Stepwise edits to a nanobody against an Lrp/AsnC family transcriptional regulator

The target was an Lrp/AsnC family transcriptional regulator, and the binder was a nanobody. Residues are numbered sequentially along each chain shown.

Target sequence: MPVDALDTRILRLLLEQPRTSVREYARILGIARGTLQARLDRLERDGVITMAGPALSPAALGHPVLAFVHIEVTQGHLDDVGEELAAIPEIVEAHSITGGGDLLARVVARDAAHLEDVIQQLIRLPEVVRTRTEVALRQRVPHRLLPLVESIGRAAQEPPTTGSRPTPAPGTRPRH

Starting nanobody sequence: EVQLVESGGGLVQAGGSLRLSCVASGITVENSFLAWYRQPPGNERDWVATIIADLASYADSVKGRFTVSRDNAKNTLYLQMNSLEPEDTATYYCWDLDNQIWGQGTLVTVSS

A model of the two together, with the target as the first chain:
Amino acid sequence: MPVDALDTRILRLLLEQPRTSVREYARILGIARGTLQARLDRLERDGVITMAGPALSPAALGHPVLAFVHIEVTQGHLDDVGEELAAIPEIVEAHSITGGGDLLARVVARDAAHLEDVIQQLIRLPEVVRTRTEVALRQRVPHRLLPLVESIGRAAQEPPTTGSRPTPAPGTRPRH
Amino acid sequence: EVQLVESGGGLVQAGGSLRLSCVASGITVENSFLAWYRQPPGNERDWVATIIADLASYADSVKGRFTVSRDNAKNTLYLQMNSLEPEDTATYYCWDLDNQIWGQGTLVTVSS
């Protein structure tokens, strides 16, 4: 189900004012509480809104080091290694990826020694061939969805089929 | 192929200083997750120090006395050891964590 303009207004309020009541959201939006509740129920049912807890800061939890660890795995064992990663609390997210690596893990740690300990746990897994560790430096863009929701809302206000796609100039290389 | 070659070990009196070198090939020390370990005579290998990017961690027994650093132009990792004690006597190894490569080691003997 496509997200419409009212849906994006709802999502924006949820992101900007997460501790406000359904009654207050309805007042701000200028709609009936029942209408808002039906929209929220649908957005949740459709998986647009997920049942996540509060956003937490690993740095404030004493884990200020962030690293991205590429994990090369013996062919045919991605599922097994993926399950082993789930048992390691310092791995806060991981994906299978395309390209030269097999898995990419987001790892948090207290310091360099702690990070080494986490990576050694990975290397000890029999199906892990090697790792490559990149420490995150300054965060340039935080994890956030508000600008995406706003962009979707602007697109939902444009008339259908009236937009034109830019035509690439002759001799322009395709983007990769 | 990754290779690590340690040097700079030797005999030094207690209270003295020594700088160990680990010359790398097949990796760049600037971008690598590297560590120093040591093996005292008749004992298991103990962690000494770890460095990645601008982060370094030290074992409590060497904190304040040992410093890890890099010379990116020479592709070399250093361990500066000051205020040496007889308990620092060991074979010192350079370690590349991600590739699981050890150097051959360099012996440090601290006499009283």

Every structure and every binding outcome described here is a computed estimate, not a measurement, and would need to be confirmed by experiment.

The first step applied A53S, L97F and D98V to the starting design. Binder Ala53, in CDR2, made only slight contact with target Val135. In CDR3, Leu97 packed against target Glu116, Ile119, Gln120 and Ile123, while Asp98 hydrogen-bonded to target Thr131 and Thr133 and lay against Arg132. The variant was strongly disfavored by the calculation, and the starting design remained the working design. No reliable placement was predicted for the new side chains. One likely factor is that valine cannot replace the hydrogen bonds of Asp98.

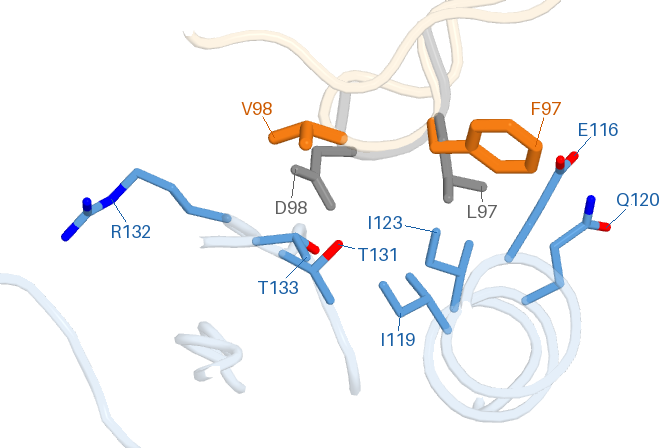
Close-up of D98V and L97F, with the variant laid onto the earlier design's pose: old side chains gray, new ones orange, and target residues Glu116, Ile119, Gln120, Ile123, Thr131, Arg132 and Thr133 blue. Dashes in these pictures mark polar contacts in a single prediction; only those that persist from model to model count as bonds in the text.

The second step combined F33Y, L97G and D98F on the same working design. Phe33, in CDR1, packed against target Leu115, Glu116, Ile119 and Thr133; Leu97 and Asp98 held the contacts already described. This variant underperformed by a wide margin in silico and was dropped. Its interface could not be modelled with confidence. Glycine has no side chain with which to replace Leu97's nonpolar contacts, which may have contributed.

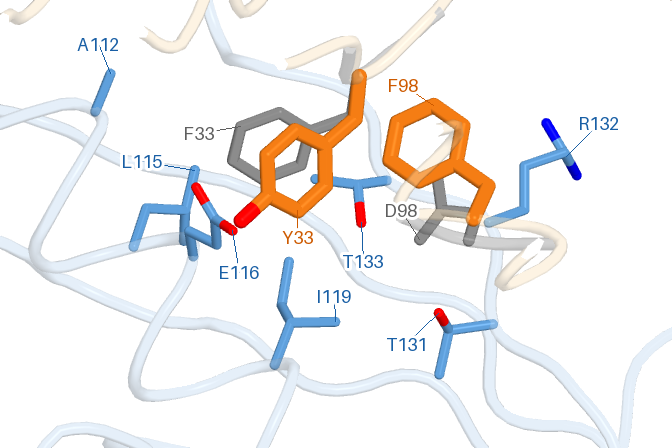
Close-up of D98F and F33Y, laid onto the earlier design's pose, with target residues Ala112, Leu115, Glu116, Ile119, Thr131, Arg132 and Thr133.

Next came I52Q, S57T and L97E. Ile52, in CDR2, packed on target Thr133 and Val135. Ser57, also in CDR2, used its side chain to hydrogen-bond to the backbone of target Ala112 and Ala113, and Leu97 covered the patch from Glu116 to Ile123. By the model, the variant was far less likely to bind, so the working design stood. The predicted complex was too uncertain to assign new contacts. L97E probably hurt by placing a negative charge beside target Glu116, which is also negative.

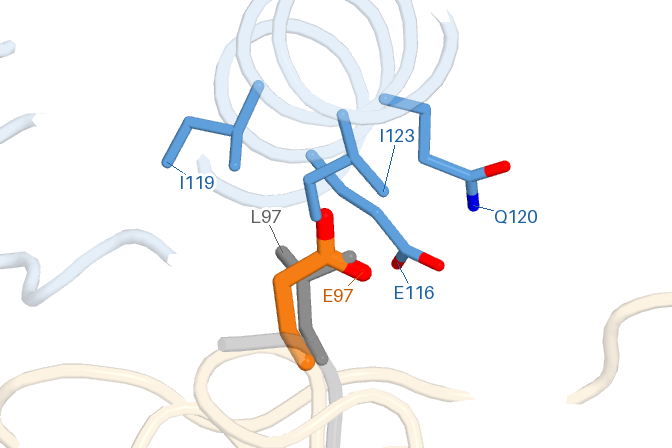
Close-up of L97E, laid onto the earlier design's pose, with target residues Glu116, Ile119, Gln120 and Ile123.

The fourth step introduced T50G, I52V and W95F. Thr50, in CDR2, packed on target Ala112 and Glu116 and hydrogen-bonded to Glu116. Ile52 packed on Thr133 and Val135, and Trp95, in CDR3, lightly touched Glu116 and Gln120. The calculation disfavored the variant, though less severely than those before it, and the working design was kept. Here the contacts could be read. Gly50 had no steady contact with the target, Val52 kept only Val135, and Phe95 kept a light touch on Gln120. Framework Trp47 gained a hydrogen bond to Glu116, but Leu97 lost its packing on Ile123. Losing the hydrogen-bonding side chain at position 50 is a plausible part of the cost.

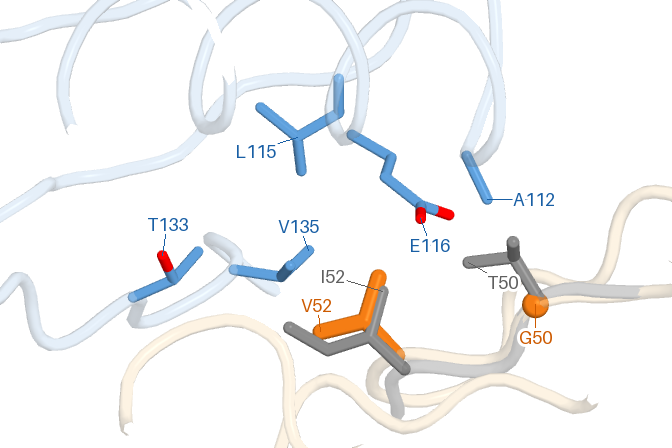
Close-up of I52V and T50G, with target residues Ala112, Leu115, Glu116, Thr133 and Val135.

T50L, I52E and Q100W followed, again on the starting sequence. Thr50 and Ile52 made the contacts just given, and Gln100, in CDR3, packed on target Ile123. The result was strongly disfavored by the calculation and was not carried forward. No trustworthy set of contacts emerged. I52E would put a charged side chain against nonpolar Val135, a likely penalty, although the other two edits may have added to it.

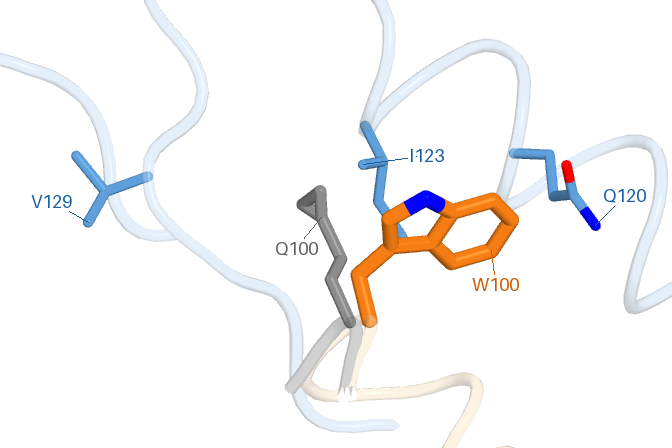
Close-up of Q100W, laid onto the earlier design's pose, with target residues Gln120, Ile123 and Val129.

The sixth step brought together F33I, I52L and D98N. Phe33 sat against target Leu115, Glu116, Ile119 and Thr133, Ile52 against Thr133 and Val135, and Asp98 was hydrogen-bonded to Thr131 and Thr133. In silico the variant fell far short of the working design, which was retained. The modelled interface was again unreliable. Asparagine is polar but uncharged, so the loss of Asp98's negative charge near positively charged Arg132 may have mattered.

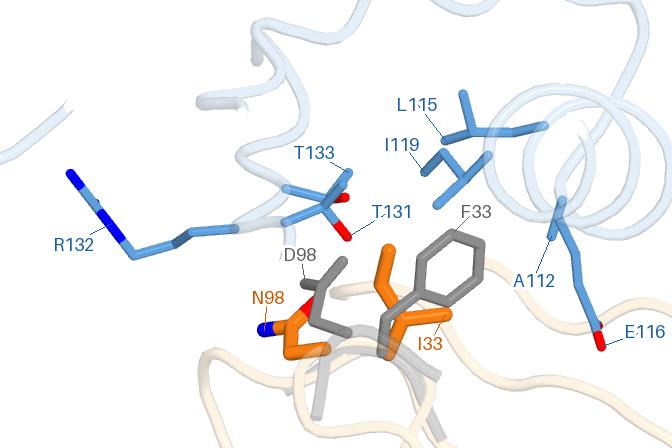
Close-up of D98N and F33I, laid onto the earlier design's pose, with target residues Ala112, Leu115, Glu116, Ile119, Thr131, Arg132 and Thr133.

Another step made F33L, A35V and L55D. Phe33 had its usual four target neighbors, Ala35 in CDR1 only grazed Glu116, and Leu55 in CDR2 packed on Val65. The model rated this version far less likely to bind, leaving the working design unchanged. New contacts could not be assigned with confidence. Putting charged aspartate next to nonpolar Val65 is a reasonable suspect, but the three edits were not separated.

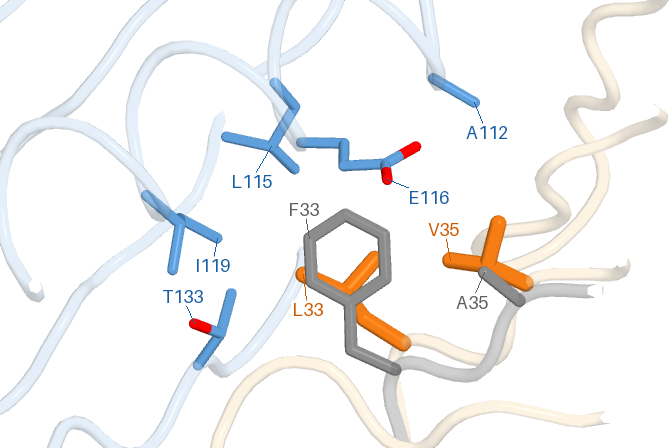
Close-up of F33L and A35V, with target residues Ala112, Leu115, Glu116, Ile119 and Thr133.

In the eighth step the edits were F33W, S57A and N99L. Phe33 packed on its four target residues, Ser57 hydrogen-bonded to the backbone of Ala112 and Ala113, and Asn99 in CDR3 made slight contact with target Arg130. The variant underperformed heavily in silico, and the working design stayed in place. Its binding arrangement was not predicted reliably. Alanine lacks the hydroxyl group that let Ser57 hydrogen-bond, which may explain part of the loss.

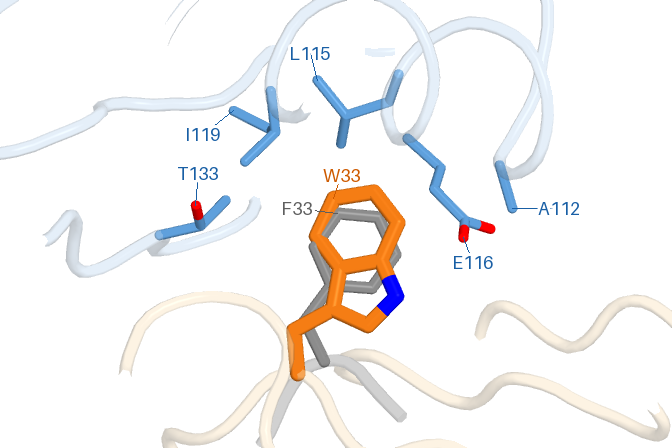
Close-up of F33W, with target residues Ala112, Leu115, Glu116, Ile119 and Thr133.

L55I, S57P and L97T were tried next. Leu55 packed on target Val65, Ser57 held the backbone of Ala112 and Ala113, and Leu97 covered Glu116, Ile119, Gln120 and Ile123. Once more the calculation strongly disfavored the change, and nothing was carried forward. The new side chains had no dependable modelled contacts. Proline, like alanine, has no side-chain hydroxyl to stand in for that of Ser57.

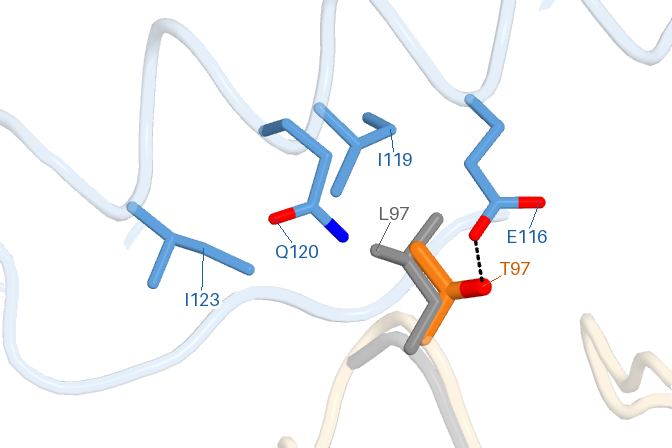
Close-up of L97T, with target residues Glu116, Ile119, Gln120 and Ile123.

The tenth step altered three neighbors in CDR3 with L97H, N99E and Q100L. Leu97 packed on target Glu116, Ile119, Gln120 and Ile123, Asn99 lightly touched Arg130, and Gln100 packed on Ile123. By the model, this variant was much less likely to bind, and the working design was kept. No settled interface was predicted. Histidine is more polar than leucine and so probably suits the nonpolar side chains of Ile119 and Ile123 less well.

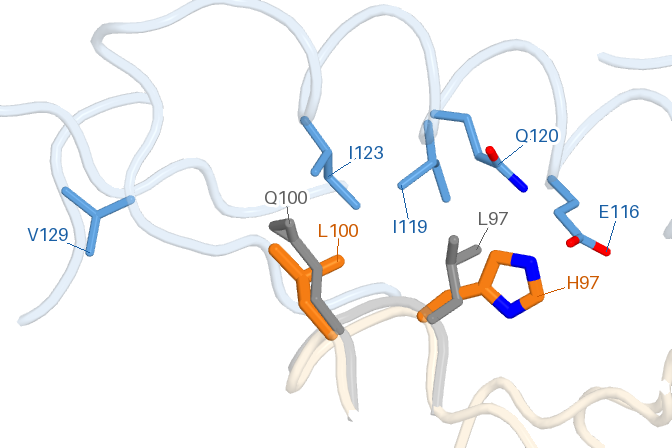
Close-up of L97H and Q100L, laid onto the earlier design's pose, with target residues Glu116, Ile119, Gln120, Ile123 and Val129.

N31T, S32A and A56I made up the following step. Asn31 and Ser32, in CDR1, had no steady contact with the target, and Ala56, in CDR2, only brushed Ala112. This variant outperformed the working design in silico and replaced it, so all three edits were carried forward. Thr31 and Ala32 still made no steady contact, Ile56 still only brushed Ala112, and Leu97 no longer packed on Ile123. The contacts therefore do not explain the gain, and it cannot be credited to any one edit.

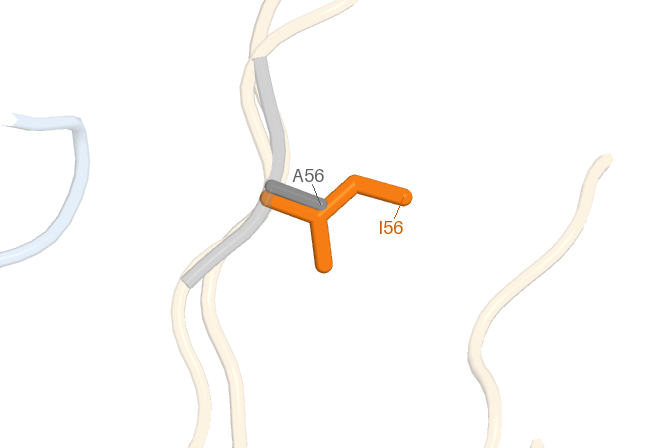
Close-up of A56I; no target residue is close enough to be drawn.

On this new working design, the twelfth step made F33I, L97V and Q100R. Phe33 still packed on target Leu115, Glu116, Ile119 and Thr133. Leu97 now packed on Glu116 and Ile119, while Gln100 packed on Ile123 and its side chain hydrogen-bonded to the backbone of Val129. The calculation neither favored nor disfavored the variant to any clear degree, and the working design was left as it was. Ile33 lost Thr133 but kept the other three neighbors, and Val97 matched Leu97's contacts. Arg100 packed on Ile123 and hydrogen-bonded to the backbone of Ile123 and Val128. Ile52 gained packing on Leu115, while Leu55 lost Val135. These mixed gains and losses may have roughly balanced.

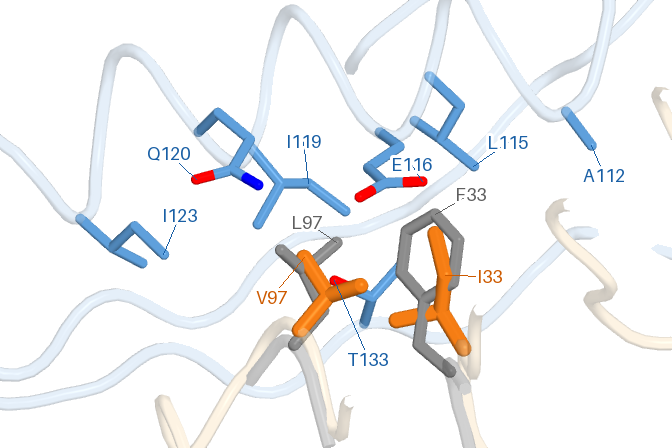
Close-up of F33I and L97V, with target residues Ala112, Leu115, Glu116, Ile119, Gln120, Ile123 and Thr133.

The next step applied I52L, L55A and N99E. Ile52 packed on target Thr133 and Val135, Leu55 on Val65 and Val135, and Asn99 lightly touched Arg130. The variant was strongly disfavored by the calculation and was set aside. Its new contacts could not be modelled reliably. Alanine's smaller side chain offers less nonpolar surface to Val65 and Val135, a possible contributor.

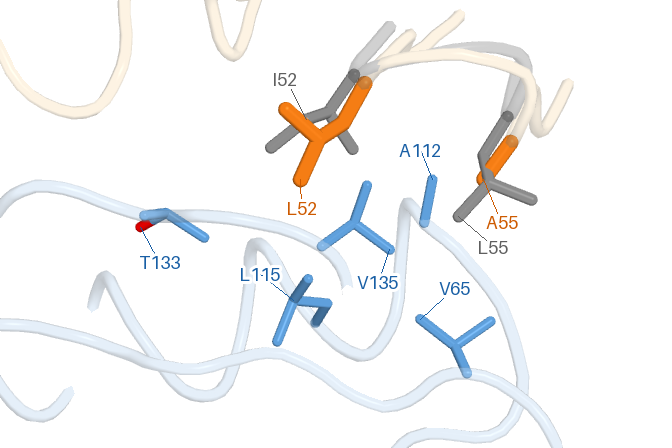
Close-up of I52L and L55A, with target residues Val65, Ala112, Leu115, Thr133 and Val135.

D54G, L97V and Q100R came next. Asp54, in CDR2, had no steady contact with the target; Leu97 packed on Glu116 and Ile119, and Gln100 on Ile123 with a hydrogen bond to the backbone of Val129. By the model, this combination was more likely to bind, and it became the working design with all three edits. Gly54 remained out of steady contact, and Val97 kept both of Leu97's neighbors. Arg100 packed on Ile123 and hydrogen-bonded to the backbone of Ile123 and Val128, while Ser57 lost its packing on Ala112. Arginine's long, polar side chain may have helped, but the separate contributions are unknown.

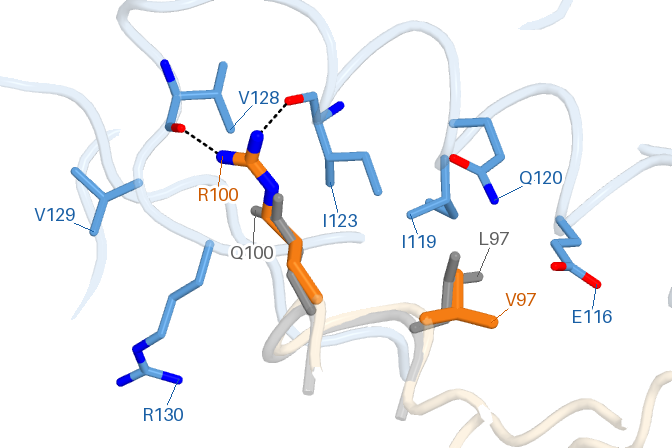
Close-up of Q100R and L97V, with target residues Glu116, Ile119, Gln120, Ile123, Val128, Val129 and Arg130.

The fifteenth step tested A53G, S57A and D98Y. Ala53 grazed target Val135, and Ser57 hydrogen-bonded to the backbone of Ala112 and Ala113. Asp98 hydrogen-bonded to Thr131 and Thr133 through its side chain, and its backbone also paired with that of Thr131. This version underperformed the working design by a large margin in silico and was rejected. No firm contacts were predicted for it. Tyrosine is bulkier than aspartate and lacks its negative charge, either of which could have worked against it here.

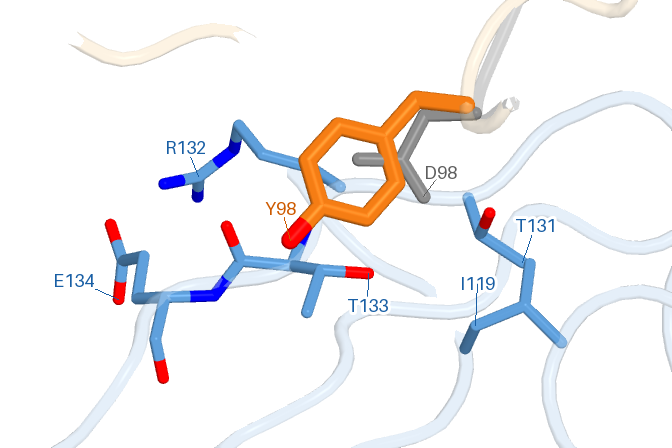
Close-up of D98Y, laid onto the earlier design's pose, with target residues Ile119, Thr131, Arg132, Thr133 and Glu134.

F33W, L55F and I56N formed another step. Phe33 packed on target Leu115, Glu116, Ile119 and Thr133, Leu55 on Val65 and Val135, and Ile56 only brushed Ala112. The model considered the variant far less likely to bind, and the working design did not change. The interface was not placed with confidence. Tryptophan and phenylalanine are both larger than the residues they replaced, so crowding is possible, though not shown.

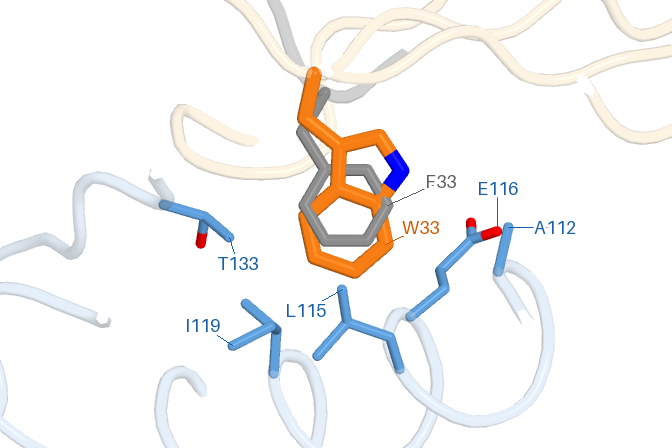
Close-up of F33W, with target residues Ala112, Leu115, Glu116, Ile119 and Thr133.

The seventeenth step joined F33M, V97I and D98S. Phe33 packed on its four target neighbors, Val97 on Glu116 and Ile119, and Asp98 made its hydrogen bonds to Thr131 and Thr133 beside Arg132. The calculation strongly disfavored the variant, and the working design was retained. No dependable contacts could be assigned. Serine can hydrogen-bond but carries no charge, which again points, tentatively, to the value of aspartate at position 98.

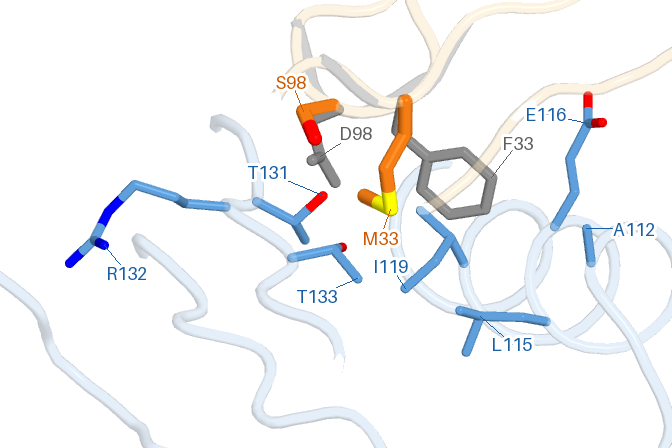
Close-up of D98S and F33M, laid onto the earlier design's pose, with target residues Ala112, Leu115, Glu116, Ile119, Thr131, Arg132 and Thr133.

The best design overall was therefore the one reached at the fourteenth step, carrying N31T, S32A, D54G, A56I, L97V and Q100R. The calculation favored it over the starting design by a large margin, with a confidently modelled interface.

Final nanobody sequence: EVQLVESGGGLVQAGGSLRLSCVASGITVETAFLAWYRQPPGNERDWVATIIAGLISYADSVKGRFTVSRDNAKNTLYLQMNSLEPEDTATYYCWDVDNRIWGQGTLVTVSS

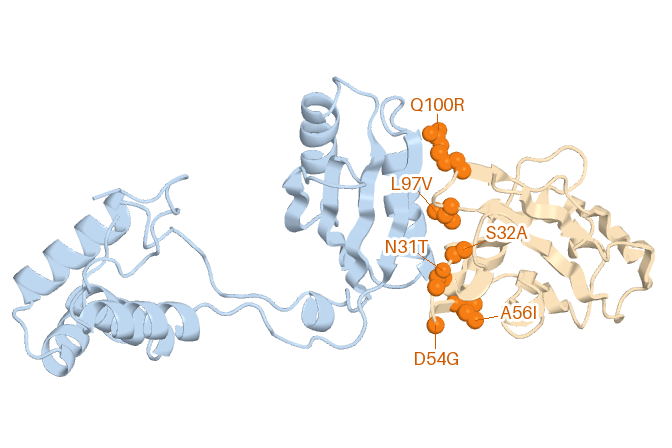
The whole final complex, with the target pale blue, the binder pale orange, and the side chains that differ from the start shown as orange spheres.

Taken together, the predictions favor a binder that meets this target with a nonpolar core edged by specific polar contacts. At position 33, they favor keeping phenylalanine against target Leu115, Glu116, Ile119 and Thr133; isoleucine was tolerated in one combination, but no replacement there was part of an improvement. Position 97 calls for a modest nonpolar side chain near Glu116 and Ile119. Leucine and valine both served, whereas glutamate, histidine, threonine, glycine, phenylalanine and isoleucine appeared only in disfavored combinations. Positions 52 and 55 are best left as isoleucine and leucine, facing Val135 and, for position 55, Val65; charge there is a particular risk.

Among the polar positions, Asp98 has the most consistent support: valine, phenylalanine, asparagine, tyrosine and serine all came in strongly disfavored variants. Thr50, which hydrogen-bonds to Glu116, and Ser57, which holds the backbone of Ala112 and Ala113, are also best kept. Even threonine at position 57 fared badly, though alongside other edits. At position 100, the predictions favor a long polar side chain that can reach the target backbone near Ile123 and Val128, as arginine did; tryptophan and leucine there came only with losses. Positions 31, 32, 54 and 56 make little or no contact, yet changes there accompanied both improvements, so residues outside the direct interface also deserve attention. Because the edits were always made in threes, these lessons describe patterns across combinations, not the proven effect of any single residue.